Interviewer: The target is ornithine aminotransferase from Bacteroidota, possibly just one domain of it.

Target sequence: MKTDTALQLDVQKAILWEPLLDEAEIGVTVKNGVVTLSGYVDNYVKKLEAENATKRVIGVRALAENIKVKFASSFSRTDAEIADEVLVALKRNWSIPSEKISVKVEDGWVTLDGELTWNYQKEAAQHAVHYFVGVKGVDNNIRIKSGRNDAIEKKDIEHALKRSTIDDSNIKVSVSDNVVTLSGTVDSWYQKGEAGRITWNTPGVSHVKNDLDIDYEIDFG

Starting minibinder: GPPFMISDEEVKNTDPEKLKNLSQEEKTQYARGFNQAMLFSKDEEVYKKAKKLAKQLLKELIKENKLIPVFLAYSVGDNIVREVIKELR

Designer: Every structure and outcome here is a computational prediction, and none comes from an assay.

Interviewer: The first trial changes the binder from R to F at position 32, A to I at position 54 and S to I at position 75. What happens?

Designer: The set is predicted to improve binding and becomes the parent, the design that further replacements build on. In helix 3, F32 gives up arginine's hydrogen bond to target S95 but lies against target W118 as well as Y120. In helix 5, I75 also meets Y120, and its backbone hydrogen-bonds to target R197. Position 54 stays off the interface. Nonpolar side chains probably suit this aromatic patch, though no single replacement can take the credit.

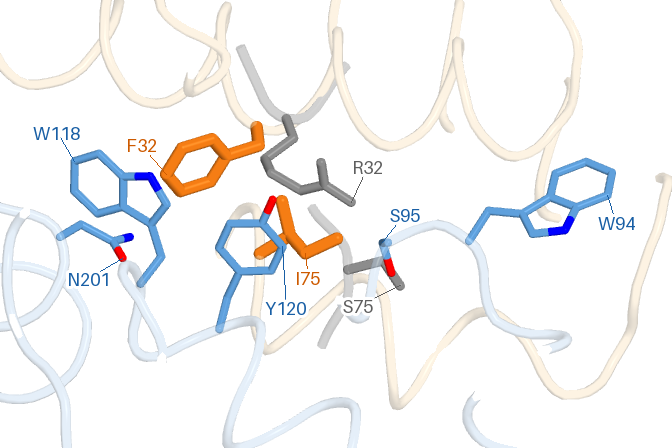
R32F and S75I near target S95, W118 and Y120, with old side chains gray, new ones orange and target residues blue. Here and below, any dashes link polar atoms that lie close in one sampled model; the description keeps to bonds found in a majority of the models.

Interviewer: What about F to N at position 32 with F to M at position 40?

Designer: The predicted effect is strongly negative, and no reliable bound arrangement emerges. The parent's F40, in helix 3, nestles among target D156, A160, N201 and T202. Removing both rings may cost two anchors.

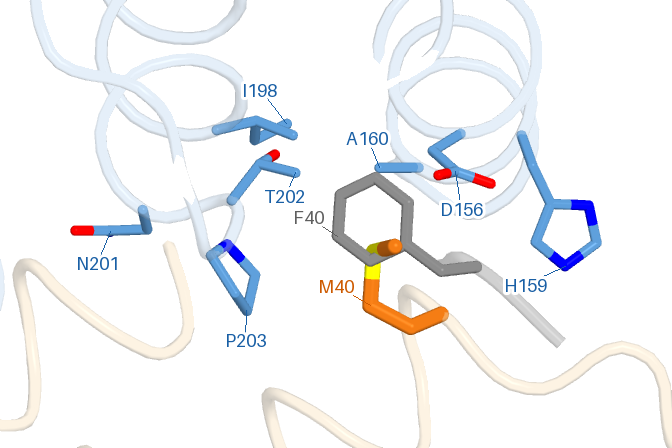
F40M beside target D156, A160, N201 and T202.

Interviewer: And F to Y at position 40, Y to W at position 47 and G to K at position 77?

Designer: They underperform badly in silico, leaving the binder's placement uncertain. Binder Y47, in helix 4, normally rests on target R163, while loop residue G77 grazes target E194 and R197. All three side chains grow, so crowding is plausible.

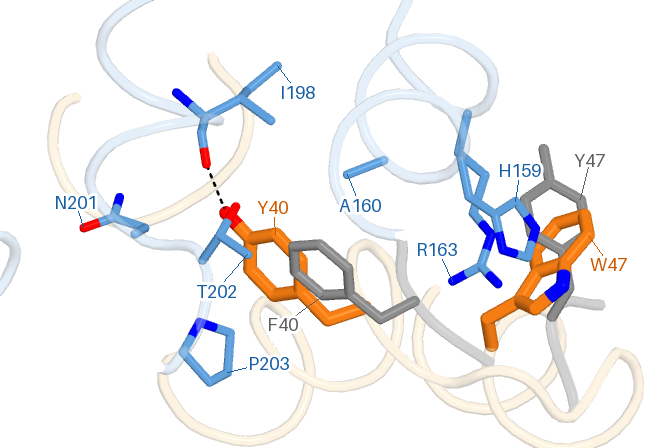
F40Y and Y47W near target A160, R163 and N201.

Interviewer: How do M to L at position 5 and T to Y at position 28 compare?

Designer: They are about level by the score, so the parent stays. Binder loop position 5 trades a glancing contact with target W118 for one with R148. Y28, in helix 3, only brushes target W94 and S95, so its ring seems to add little.

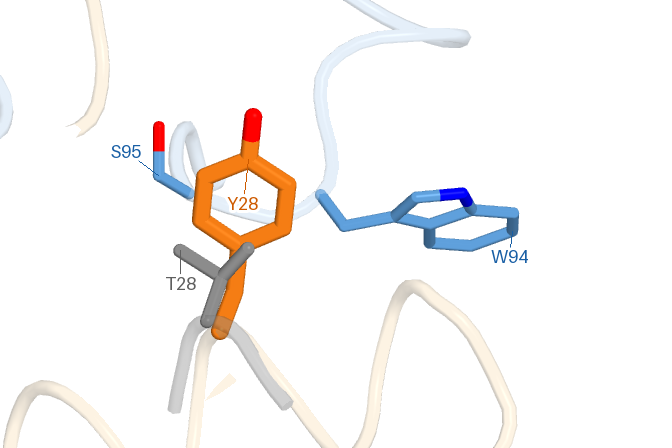
T28Y beside target W94 and S95.

Interviewer: Take E to D at position 25, F to I at position 40 and I to S at position 85.

Designer: These are predicted to impair binding severely, with no dependable model of the complex. The parent's E25, in helix 3, touches target W94, and I85, in helix 6, has no lasting partner. Every set that replaces F40 has fared this way, suggesting its ring fits closely, though it never changes alone.

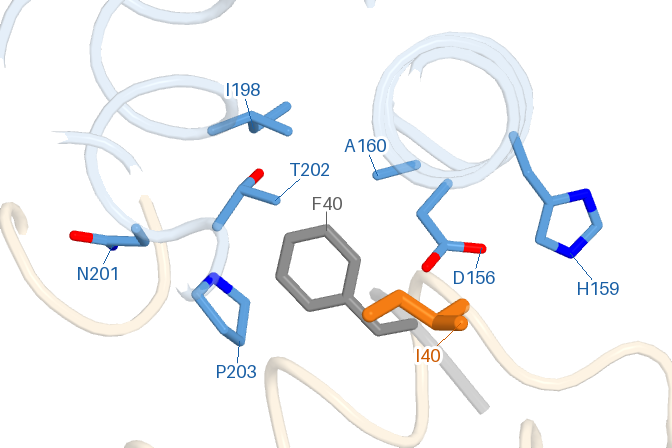
F40I among target D156, A160, N201 and T202.

Interviewer: What comes of F to L at position 32 and L to T at position 67?

Designer: The pair is inferior by the score. Binder L32 keeps target Y120 but loses W118. In helix 5, T67 loses leucine's contacts with target L20 and Y131, including a backbone hydrogen bond. Both smaller side chains probably cover too little nonpolar surface.

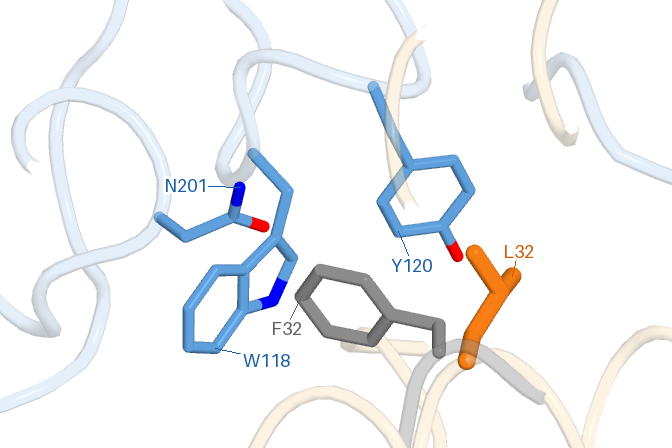
F32L facing target W118 and Y120.

Interviewer: Suppose the binder has Q to Y at position 36 and S to D at position 41.

Designer: Predicted binding is greatly diminished, and the binder finds no convincing position. Its Q36, in helix 3, normally hydrogen-bonds to the backbone of target N201, and the backbone of loop residue S41 bonds to target H159 and R163. Added bulk or charge may upset that geometry.

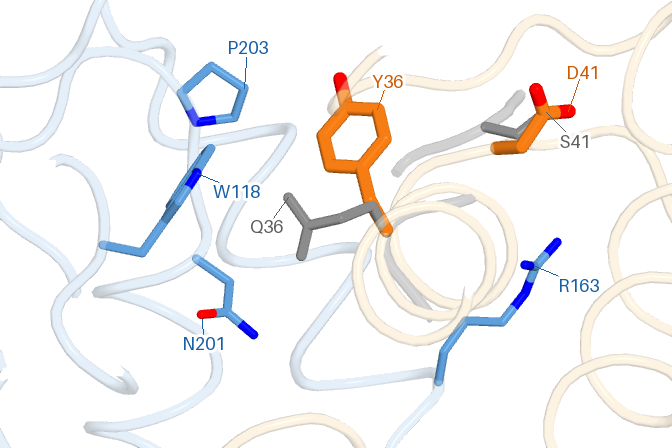
Q36Y and S41D near target R163 and N201.

Interviewer: How about L to N at position 39 and R to Y at position 82?

Designer: The predicted effect is negative. In helix 3, binder L39 sits against target A160 and I198, which polar asparagine only skims. In helix 6, Y82 replaces arginine's like-charge encounter with target R56 by a hydrogen bond, but forfeits the salt bridge to target E18. Either loss could be responsible.

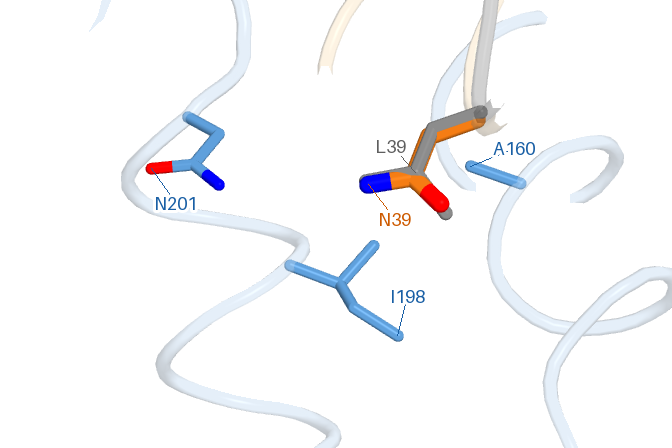
L39N beside target A160 and I198.

Interviewer: And T to V at position 28 with N to S at position 79?

Designer: This pair outperforms the parent in silico and is carried forward. Binder V28 settles against target S95, which threonine hardly reaches. In helix 6, the smaller S79 eases away from target T165. Binder Y74 also gains a hydrogen bond to target H127, so the benefit may be partly indirect.

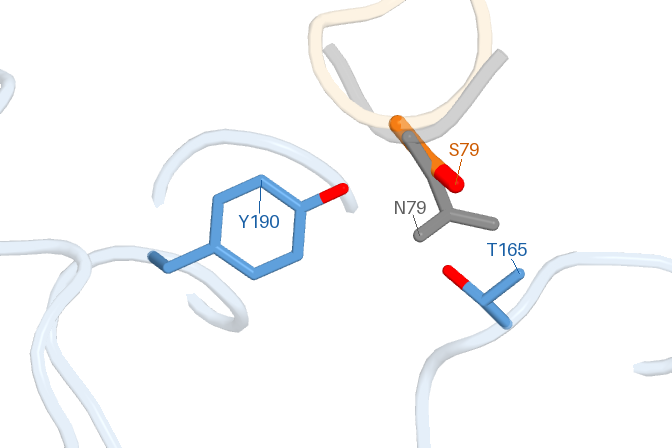
N79S near target T165 and Y190.

Interviewer: What follows from Q to P at position 24 and F to V at position 71?

Designer: They are predicted to diminish binding. P24, in binder helix 3, gains contact with target W94. But V71, in helix 5, touches target H127 instead of phenylalanine's partners W94, Y120 and A124. Binder Y74 and I75 lose hydrogen bonds too, suggesting that this helix shifts.

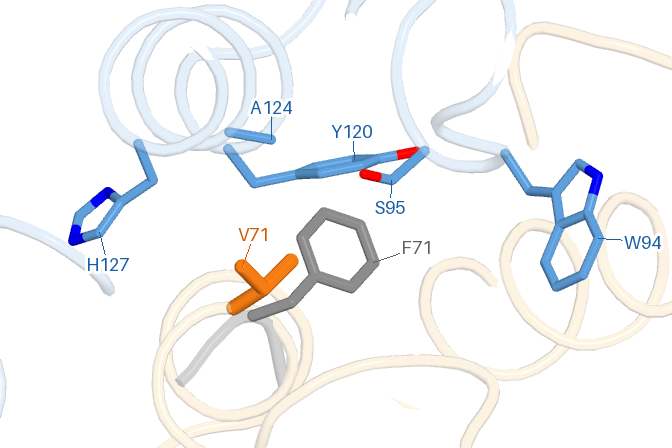
F71V among target W94, Y120, A124 and H127.

Interviewer: Consider E to K at position 25 and I to L at position 85.

Designer: That design underperforms in silico. Binder position 25 moves from target S95 to W94, and L85 loses the contact isoleucine now makes with target P19. Binder Y74 also leaves target H127. With target K91 nearby, a positive charge at 25 may be unwelcome.

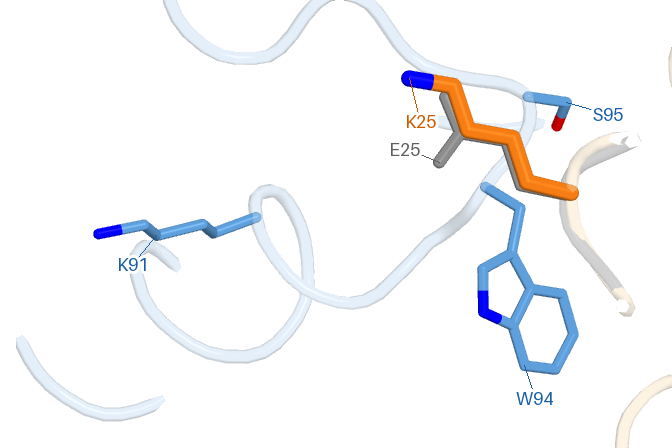
E25K near target K91, W94 and S95.

Interviewer: What if E to K at position 25 comes with M to E at position 5 and K to E at position 42?

Designer: The trio is predicted to impair binding. Binder K25 again meets target W94, and position 5 still just grazes target R148. Reversing the charge of binder loop residue 42 removes its salt bridge to target D156, a likely cost.

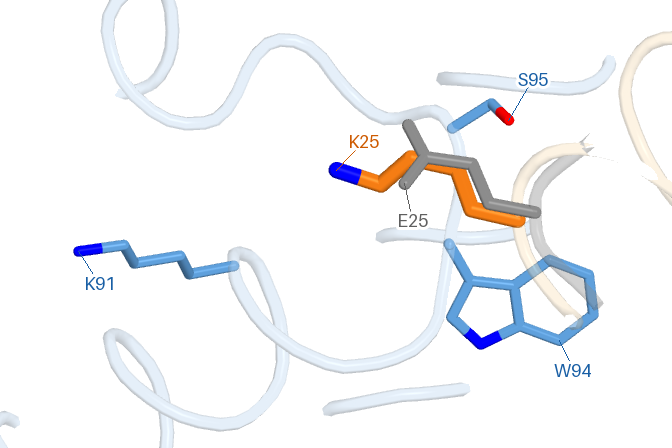
E25K alongside target K91, W94 and S95.

Interviewer: And E to K at position 25 with L to N at position 67?

Designer: By the score, this is inferior to the parent. Binder K25 scarcely reaches target S95. N67 retains target Y131 and bonds to it through the backbone, but loses L20, as threonine does. Leucine seems better at spanning both.

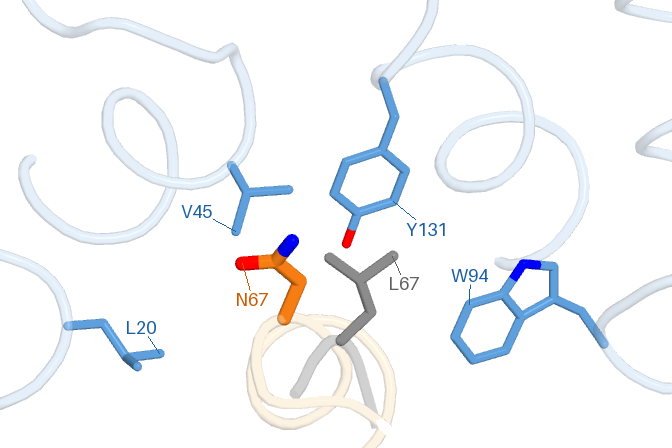
L67N near target L20 and Y131.

Interviewer: How do I to F at position 6 and F to V at position 71 fare?

Designer: Their predicted effect is negative. Binder loop position 6 has no stable target contact either way. V71 keeps target W94 and adds H127, but loses Y120 and A124, which may matter more.

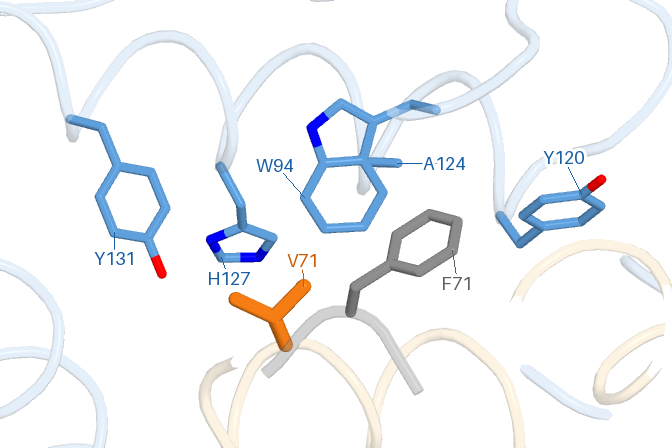
F71V near target W94, Y120, A124 and H127.

Interviewer: What about combining E to K at position 25 and F to V at position 71?

Designer: The combination underperforms in silico. Binder K25 exchanges target S95 for W94, while V71 leaves all three of phenylalanine's partners for target H127. The losses may compound, but their shares are unclear.

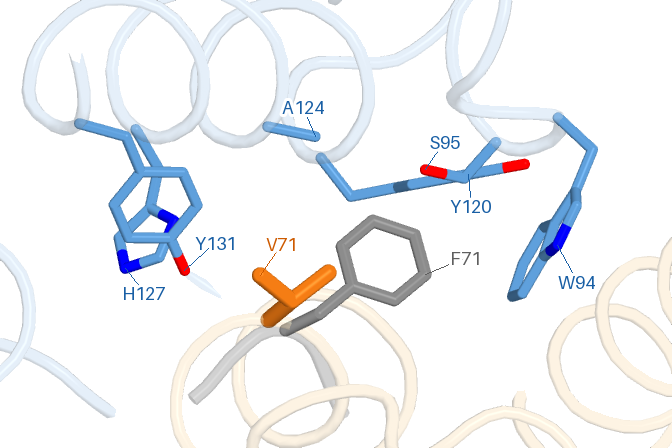
F71V with target W94, Y120, A124 and H127.

Interviewer: And E to K at position 25 with only K to E at position 42?

Designer: That is predicted to diminish binding sharply. Binder K25 hardly meets target W94, and E42 loses the salt bridge to target D156. The contacts don't explain why the version that also has E5 suffers less.

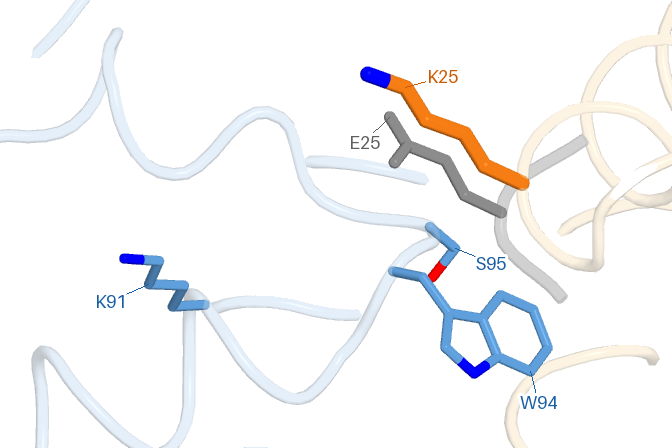
E25K beside target K91, W94 and S95.

Interviewer: What happens with P to I at position 69 and F to V at position 71?

Designer: They are predicted to boost binding, and both are kept. In binder helix 5, I69 rests on target P19, which proline only brushes. This time V71 holds target W94, Y120 and A124, and binder Q24 and N65 gain hydrogen bonds to target S95 and N93. Since V71 fares poorly with other partners, I69 may help seat the helix so that valine fits.

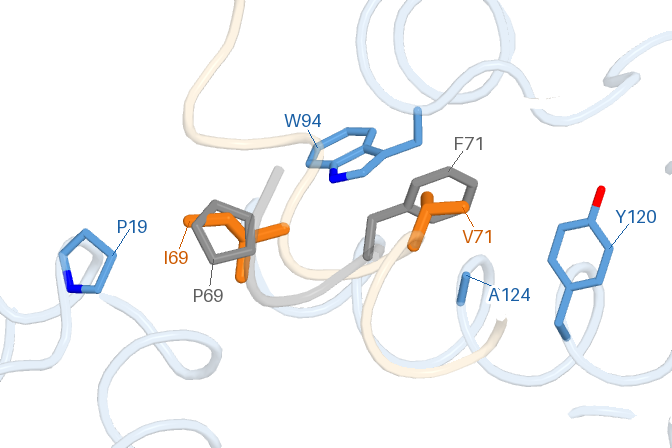
P69I and F71V against target P19, W94, Y120 and A124.

Interviewer: Which design is best overall?

Designer: That one, which is far superior to the start by the score and has a confidently modelled interface. It carries V28, F32, I54, I69, V71, I75 and S79.

Final sequence: GPPFMISDEEVKNTDPEKLKNLSQEEKVQYAFGFNQAMLFSKDEEVYKKAKKLIKQLLKELIKENKLIIVVLAYIVGDSIVREVIKELR

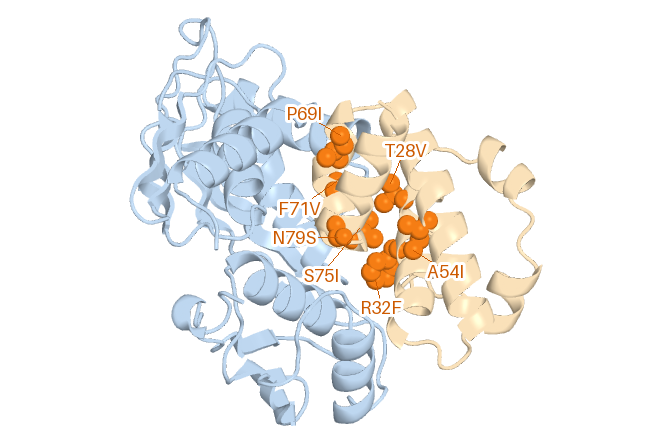
The whole final complex, with the target pale blue, the binder pale orange and side chains that differ from the start as orange spheres.

Interviewer: So what does this target want from a binder?

Designer: The predictions favor nonpolar coverage from helices 3 and 5. That means binder F32 and I75 on the target's W118 and Y120 patch, L39 on target A160 and I198, and F40 by target N201 and T202. Binder L67 covers target Y131, and I69 meets target P19. Position 71 needs a nonpolar side chain reaching target W94, Y120 and A124, with valine favored only alongside I69.

Polar contacts complete the interface. Binder Q36 and Y74 hydrogen-bond to target N201 and H127, while binder E25, K42, D78 and R82 form salt bridges with target K91, D156, R56 and E18, respectively.

Although these lessons come from combined replacements, the predictions argue against replacing F40, shrinking F32, making 39 or 67 polar, adding bulk at 36 together with charge at 41, or reversing the charges at 25 and 42.